Q: Which surface does the binder cover? The target is an alpha/beta hydrolase from Mycobacteriales: MYLAEFVAPGPLTDDIADELSWKTAEFTSRIVLIVHGRRVGAQCLSLCWKELKIRRGTAVAVTTDRGFHPPDLEDRRALKEFTELFQTLTARR

The binder is a nanobody, numbered sequentially along its chain: EVQLVESGGGLVQAGGSLRLFCAASGFTFSDYDDAWLRQAPGKRREWVALITSDGQTYYADSVKDRFTISRDNAKNTVSLQMNSLKPEDTAIYFCARWPYGRPGLWGQGTQVTVSS

The predicted pose of the binder on its target:
Amino acid sequence: MYLAEFVAPGPLTDDIADELSWKTAEFTSRIVLIVHGRRVGAQCLSLCWKELKIRRGTAVAVTTDRGFHPPDLEDRRALKEFTELFQTLTARR
Amino acid sequence: EVQLVESGGGLVQAGGSLRLFCAASGFTFSDYDDAWLRQAPGKRREWVALITSDGQTYYADSVKDRFTISRDNAKNTVSLQMNSLKPEDTAIYFCARWPYGRPGLWGQGTQVTVSS
């Protein structure tokens, strides 16, 4: 299991959440967000992002595991690409 | 080979109900999420409802309180109960499954048409 922790540069929007949900489809890894002590699968973001109340300064943790193409390397790639996209999109605010 | 096949679509009057079914065959995994998505003519595909491996459900605001996603493990099916249908619900509805550690699966889609 791989872990990244960061502070959200800004809030989610409908479009950002949708793009992040679709990003998860590029990987077989399980991608989980941990926000305000809640664990949510990243593919759920387009449907649940408002409930997470992510704003500038919100602590966000992301984990990846169970990637198969190949094991371990995919999980590290998924973690890197998902967290970079998250921070890039939310920083545009 | 693992397949997802949608059924239950059709033509219905506004205010009516439909129940969509998604049958998974050849499936042996126990850790997966299921979702319904839809695509209206000339629009991009959107997420409608999702049920997680542990049974948590999520809905688009536009369908919340009208649609219900459910899973029947004994029949290996996922369903979408759609009540109080509106013309804007007209779309091709797709089911999808993410069996973690394997590529996601998509059905071919079933048409739902809601007339006024």

A: It covers two helical stretches, one bearing the target's Trp22 and the other Gln43, Cys44 and Leu47, plus a neighbouring patch around Thr28, Arg30 and Arg66. All structures and binding outcomes here are computed, not measured.

Q: Rate Asp31 to Tyr with Tyr58 to Phe: helps, hurts, or neutral?

A: Hurts, by prediction. The binder's Asp31, in CDR1, forms salt bridges with the target's Arg30 and Arg66, while Tyr58, in CDR2, rests against Cys44, Leu47 and Cys48. The mutant has no reliable pose. Losing the charge is a plausible cause, but Tyr58 also loses its hydroxyl.

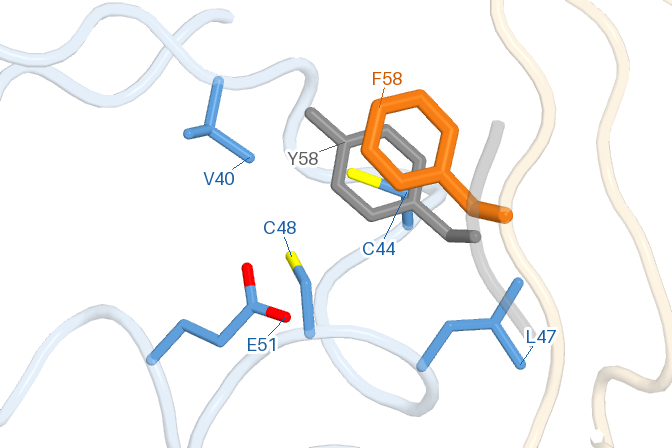
Tyr58 to Phe near the target's Cys44, Leu47 and Cys48, with the old side chain gray, the new one orange and target residues blue. Here and below, any dashes link polar atoms that lie close in one sampled model; only those that persist from model to model count as bonds in the text.

Q: Is the effect of Tyr58 to Ala, Tyr100 to Trp and Arg102 to Glu positive, negative, or null?

A: Negative, the predictions say. In CDR3, Tyr100 lies against the target's Arg30 and hydrogen-bonds to Gln43, while Arg102 only grazes Thr28. No clear binding mode survives. Removing one ring, enlarging another and reversing a charge could each contribute.

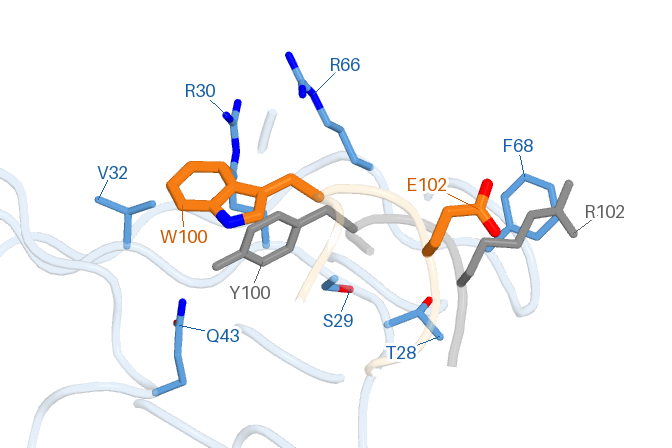
Tyr100 to Trp and Arg102 to Glu near the target's Thr28, Arg30 and Gln43.

Q: Summarise the binding consequence of Tyr58 to Val, Tyr100 to Gln and Arg102 to His.

A: Reduced predicted binding, with no dependable placement on the target. Valine is hydrophobic but probably too short to cover the Cys44, Leu47 and Cys48 patch, and glutamine offers Arg30 no ring. The three effects cannot be separated.

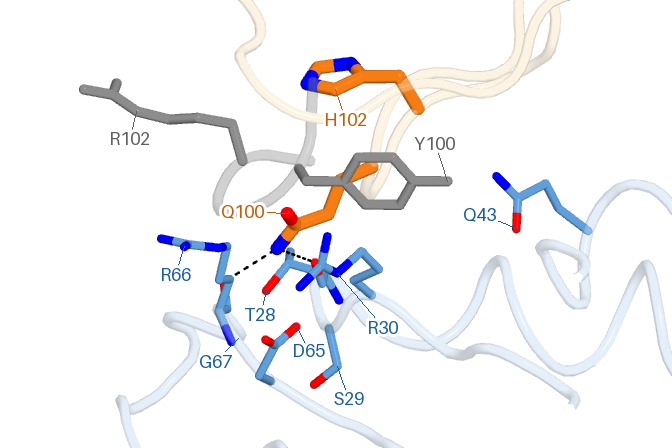
Tyr100 to Gln and Arg102 to His near the target's Thr28, Arg30 and Gln43.

Q: Does Tyr58 to Glu with Tyr59 to Arg make this a weaker binder?

A: Yes, it is predicted to be weaker, and its pose is uncertain. Tyr59, in CDR2, only brushes the target's Leu47, so the likelier cost is putting a carboxylate on the nonpolar patch that Tyr58 covers.

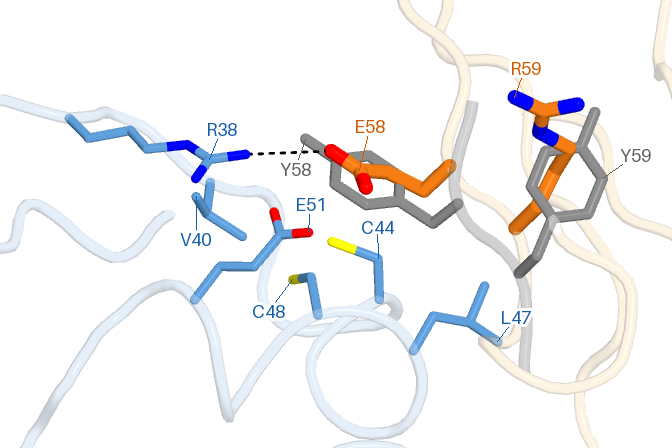
Tyr58 to Glu and Tyr59 to Arg near the target's Cys44, Leu47 and Glu51.

Q: How does Phe29 to Asn rate?

A: About neutral in the model. Neither side chain makes a lasting target contact from this CDR1 position. Elsewhere, Tyr58 gains a hydrogen bond to the target's Arg38, and framework Arg44 loses its salt bridge with Asp15. The starting design remains the baseline.

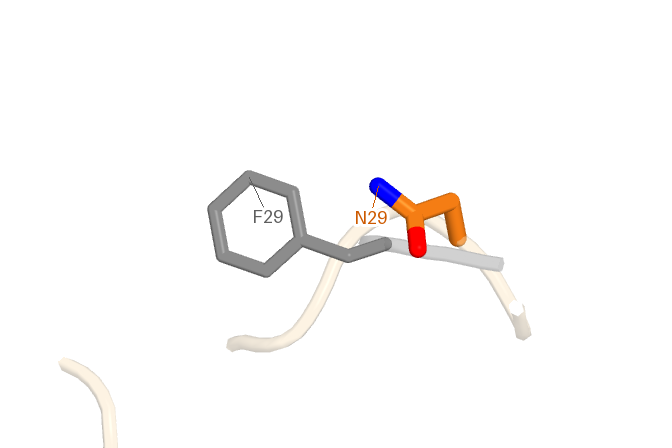
Phe29 to Asn, with the old binder laid onto the new pose and no target residue near enough to draw.

Q: Are Asp31 to Gly, Leu50 to Lys and Tyr59 to Asp together positive, negative, or null?

A: Negative for predicted affinity, with no convincing complex. Glycine cannot keep the salt bridges to the target's Arg30 and Arg66. Lysine brings a charge to where Leu50, in CDR2, nestles against Gln43 and Cys44. Either may matter, as may Asp59.

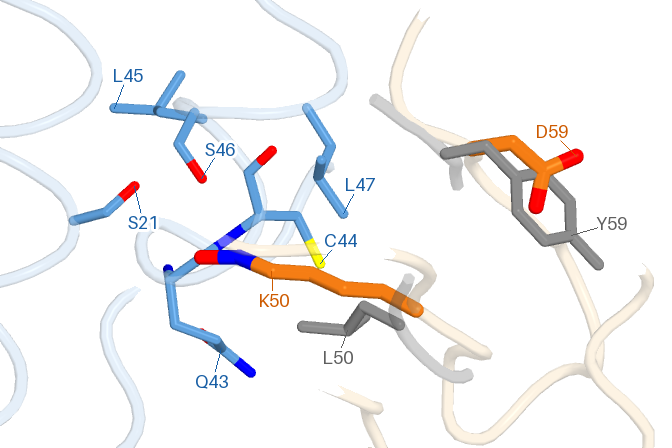
Leu50 to Lys and Tyr59 to Asp near the target's Gln43, Cys44 and Leu47.

Q: What follows for binding from Asp31 to Glu, Thr52 to Ser and Gly101 to Asp?

A: Binding is expected to fall, and the pose becomes unreliable. Glu31 keeps the charge but lengthens its reach, and Thr52, in CDR2, has only a glancing contact with the target's Cys44 to lose. Gly101, in CDR3, forms a backbone hydrogen bond with Thr28, which aspartate might disturb, though that is not isolated.

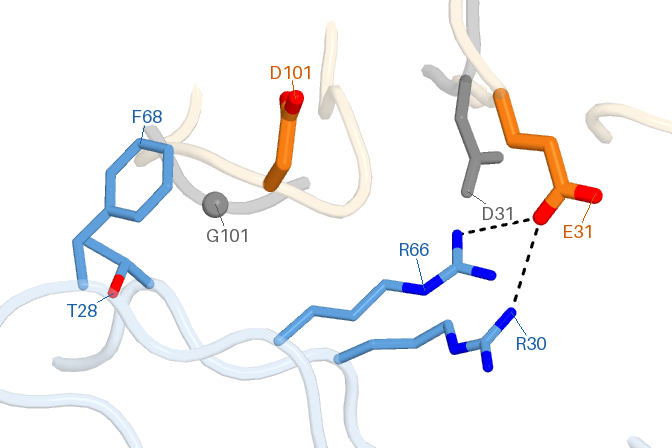
Gly101 to Asp and Asp31 to Glu near the target's Thr28, Arg30 and Arg66.

Q: Do Tyr58 to Met and Gly101 to Asn weaken the binder?

A: Yes, according to the model, which finds no settled pose. Methionine replaces a flat ring with a flexible chain over the target's Cys44, Leu47 and Cys48. Asparagine adds a side chain where the backbone meets Thr28. Either could be responsible.

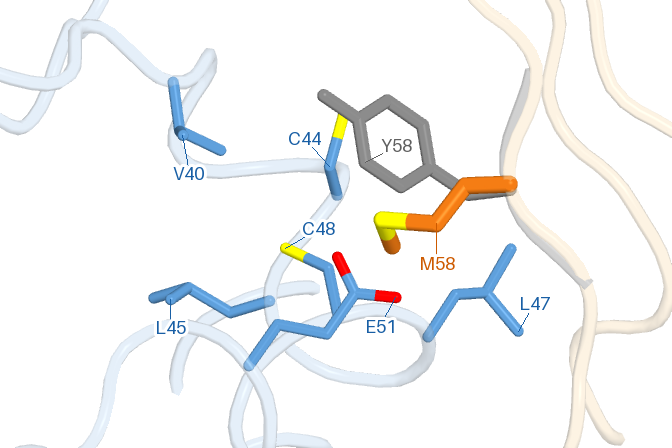
Tyr58 to Met, laid onto the earlier design's pose, near the target's Cys44, Leu47 and Cys48.

Q: Does Pro103 to Thr help, hurt, or do neither?

A: It is predicted to hurt. Pro103, in CDR3, sits against the target's Thr28, and without it the binder cannot be placed with confidence. Proline restricts the backbone, so it may hold this version of the loop in shape.

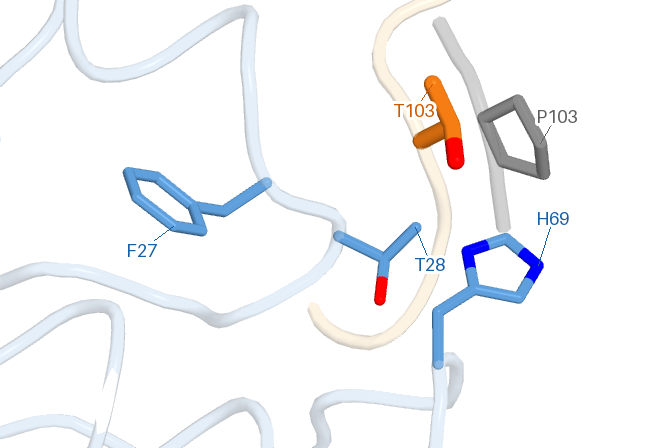
Pro103 to Thr near the target's Phe27, Thr28 and His69.

Q: Is the effect of Asp33 to Ser, Tyr58 to Gly and Tyr100 to Met positive, negative, or null?

A: The computed effect is negative, with no trustworthy pose. Asp33, in CDR1, and Tyr100 both hydrogen-bond to the target's Gln43, so both partners go at once. Gly58 also leaves no side chain to cover Leu47 and its neighbours.

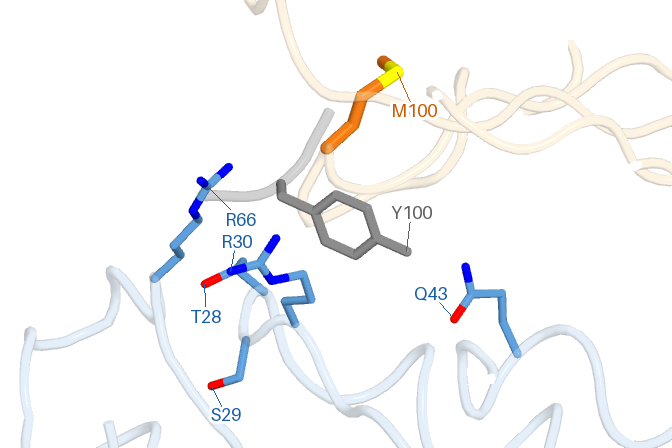
Tyr100 to Met, laid onto the earlier design's pose, near the target's Arg30 and Gln43.

Q: Summarise what Phe29 to Asn with Tyr100 to Gly does to binding.

A: Enhanced predicted binding, and this becomes the baseline. Tyr100's contacts with the target's Arg30 and Gln43 give way to a backbone hydrogen bond between Gly100 and Thr28. Pro99 now leans on Arg66, which Asn29 just reaches, while Arg44 loses its bridge to Asp15. Since Asn29 alone is neutral, glycine probably drives the gain by letting CDR3 settle differently, although the two may cooperate.

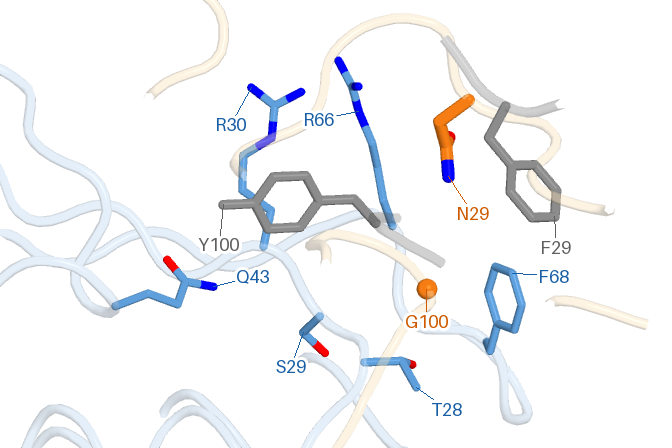
Tyr100 to Gly and Phe29 to Asn near the target's Thr28, Arg30 and Arg66.

Q: Do Tyr58 to Phe and Gly100 to Phe make it a weaker binder?

A: Yes, weaker by prediction, with the pose in doubt. Phe58 lacks the hydroxyl that bonds to the target's Arg38 in this baseline. A ring at position 100 may also obstruct the backbone's approach to Thr28.

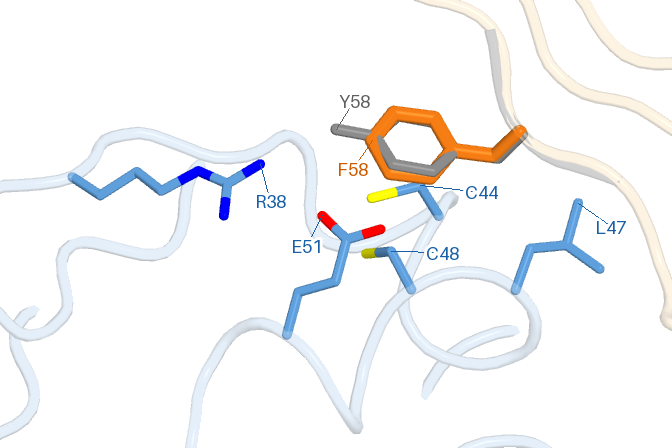
Tyr58 to Phe, laid onto the earlier design's pose, near the target's Arg38, Cys44 and Leu47.

Q: Rate Trp98 to Glu.

A: It hurts predicted binding. Trp98, in CDR3, lies against the target's Ala25 and Gln43. Glutamate keeps touching Gln43 and gains a salt bridge with Arg30, while Tyr58 reaches Glu51. However, the Gly100 bond to Thr28 disappears, as do the contacts of Pro99 with Arg66 and Leu50 with Gln43. The large ring seems to support an arrangement worth more than the new charge pair.

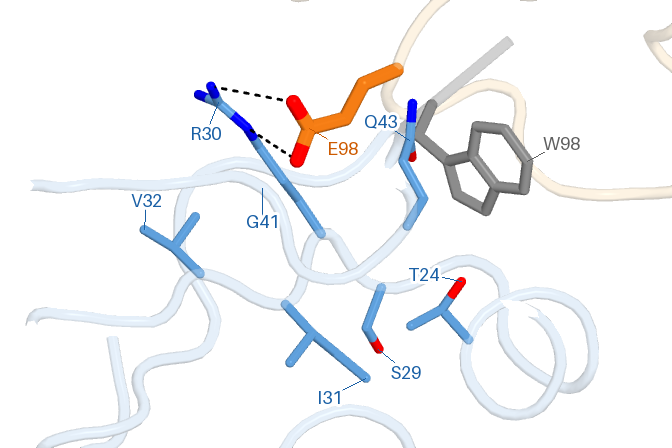
Trp98 to Glu near the target's Arg30 and Gln43.

Q: Is Leu50 to Phe positive, negative, or null for affinity?

A: Positive in the predictions, so it joins the baseline. Phenylalanine meets the same target residues, Gln43 and Cys44, and Trp98 gains contact with Thr28. The broader ring may fill the space better, though the contacts alone do not show why.

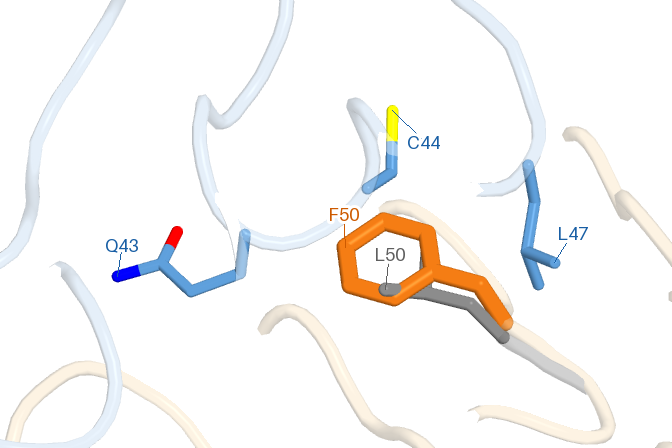
Leu50 to Phe near the target's Gln43, Cys44 and Leu47.

Q: What is the consequence of Gln56 to Arg, Gly101 to Thr and Pro103 to Thr?

A: Stronger modelled binding, and all three carry forward. In CDR2, Gln56 has no stable contact, whereas the longer arginine hydrogen-bonds to the backbone of the target's Arg39. Position 101 skims Phe27 and Thr28 before and after. Thr103 keeps proline's contact with Ala25, reaches Trp22 and adds a backbone hydrogen bond with Ala25. Tyr58 also meets Glu51.

No single change can take the credit. Pro103 to Thr alone is unfavorable in the starting design, so its value probably depends on the surrounding loop.

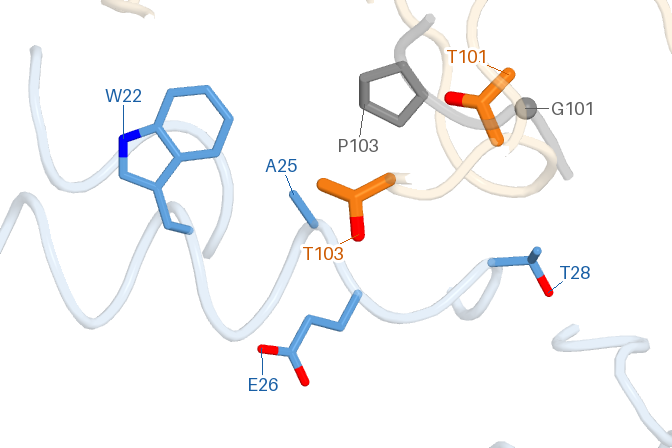
Pro103 to Thr and Gly101 to Thr near the target's Trp22, Ala25 and Thr28, with the old binder laid onto the new pose.

Q: Do Trp98 to His and Pro99 to Tyr make the binder weaker?

A: Yes, far weaker by prediction. Trp98 touches the target's Ala25, Thr28 and Gln43 and hydrogen-bonds to the Phe27 backbone, while the smaller histidine meets only Arg30. Tyr99 trades proline's contacts with Arg30 and Arg66 for Phe68. Asn29 also loses its hydrogen bond and packing with Arg66, and Trp47 loses Ala25, suggesting a wider shift.

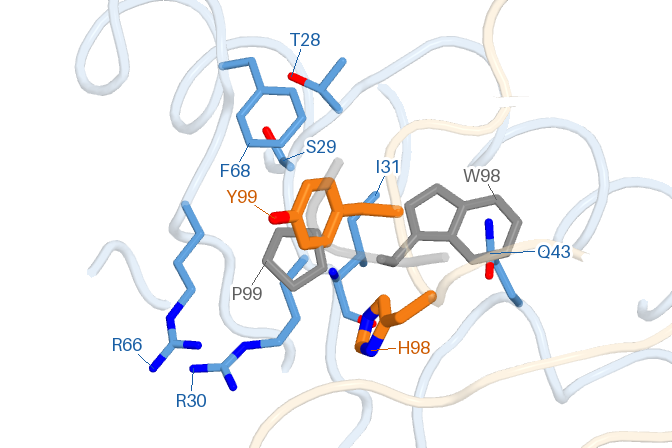
Trp98 to His and Pro99 to Tyr near the target's Arg30, Gln43, Arg66 and Phe68.

Q: Which design comes out best?

A: The one carrying Asn29, Phe50, Arg56, Gly100, Thr101 and Thr103, which is predicted to bind far better than the start, with a confident interface: EVQLVESGGGLVQAGGSLRLFCAASGFTNSDYDDAWLRQAPGKRREWVAFITSDGRTYYADSVKDRFTISRDNAKNTVSLQMNSLKPEDTAIYFCARWPGTRTGLWGQGTQVTVSS

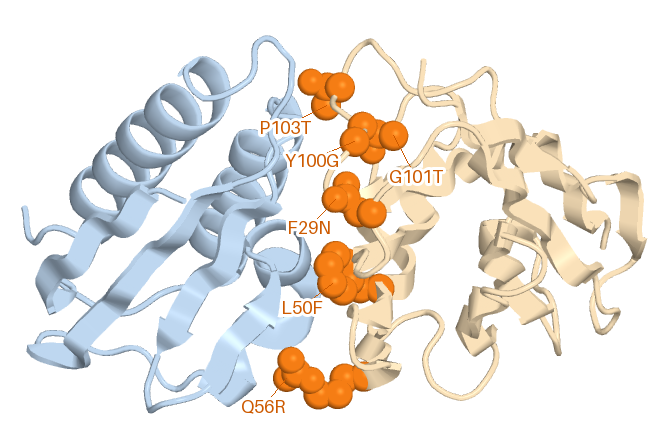
The final complex, with the target pale blue, the binder pale orange and side chains that differ from the start as orange spheres.

Q: What does this target want from a binder?

A: The predictions favor nonpolar cover for its helices. Framework Leu37, Trp47 and Trp106 gather around the target's Trp22, Phe50 sits on Gln43 and Cys44, and Tyr58 spans Cys44, Leu47 and Cys48 while bonding to Glu51. The target's Arg30 and Arg66 suit an acidic Asp31, supported by Asn29 and Pro99, and Arg56 supplies a long donor for the Arg39 backbone. In CDR3, they favor a large ring at Trp98, with Gly100 and Thr103 making backbone bonds to Thr28 and Ala25.

They disfavor replacing Trp98 with a smaller polar residue, even for a salt bridge. Replacing Asp31 or Tyr58, or returning bulk to position 100, also looks risky, though those changes only appear alongside others.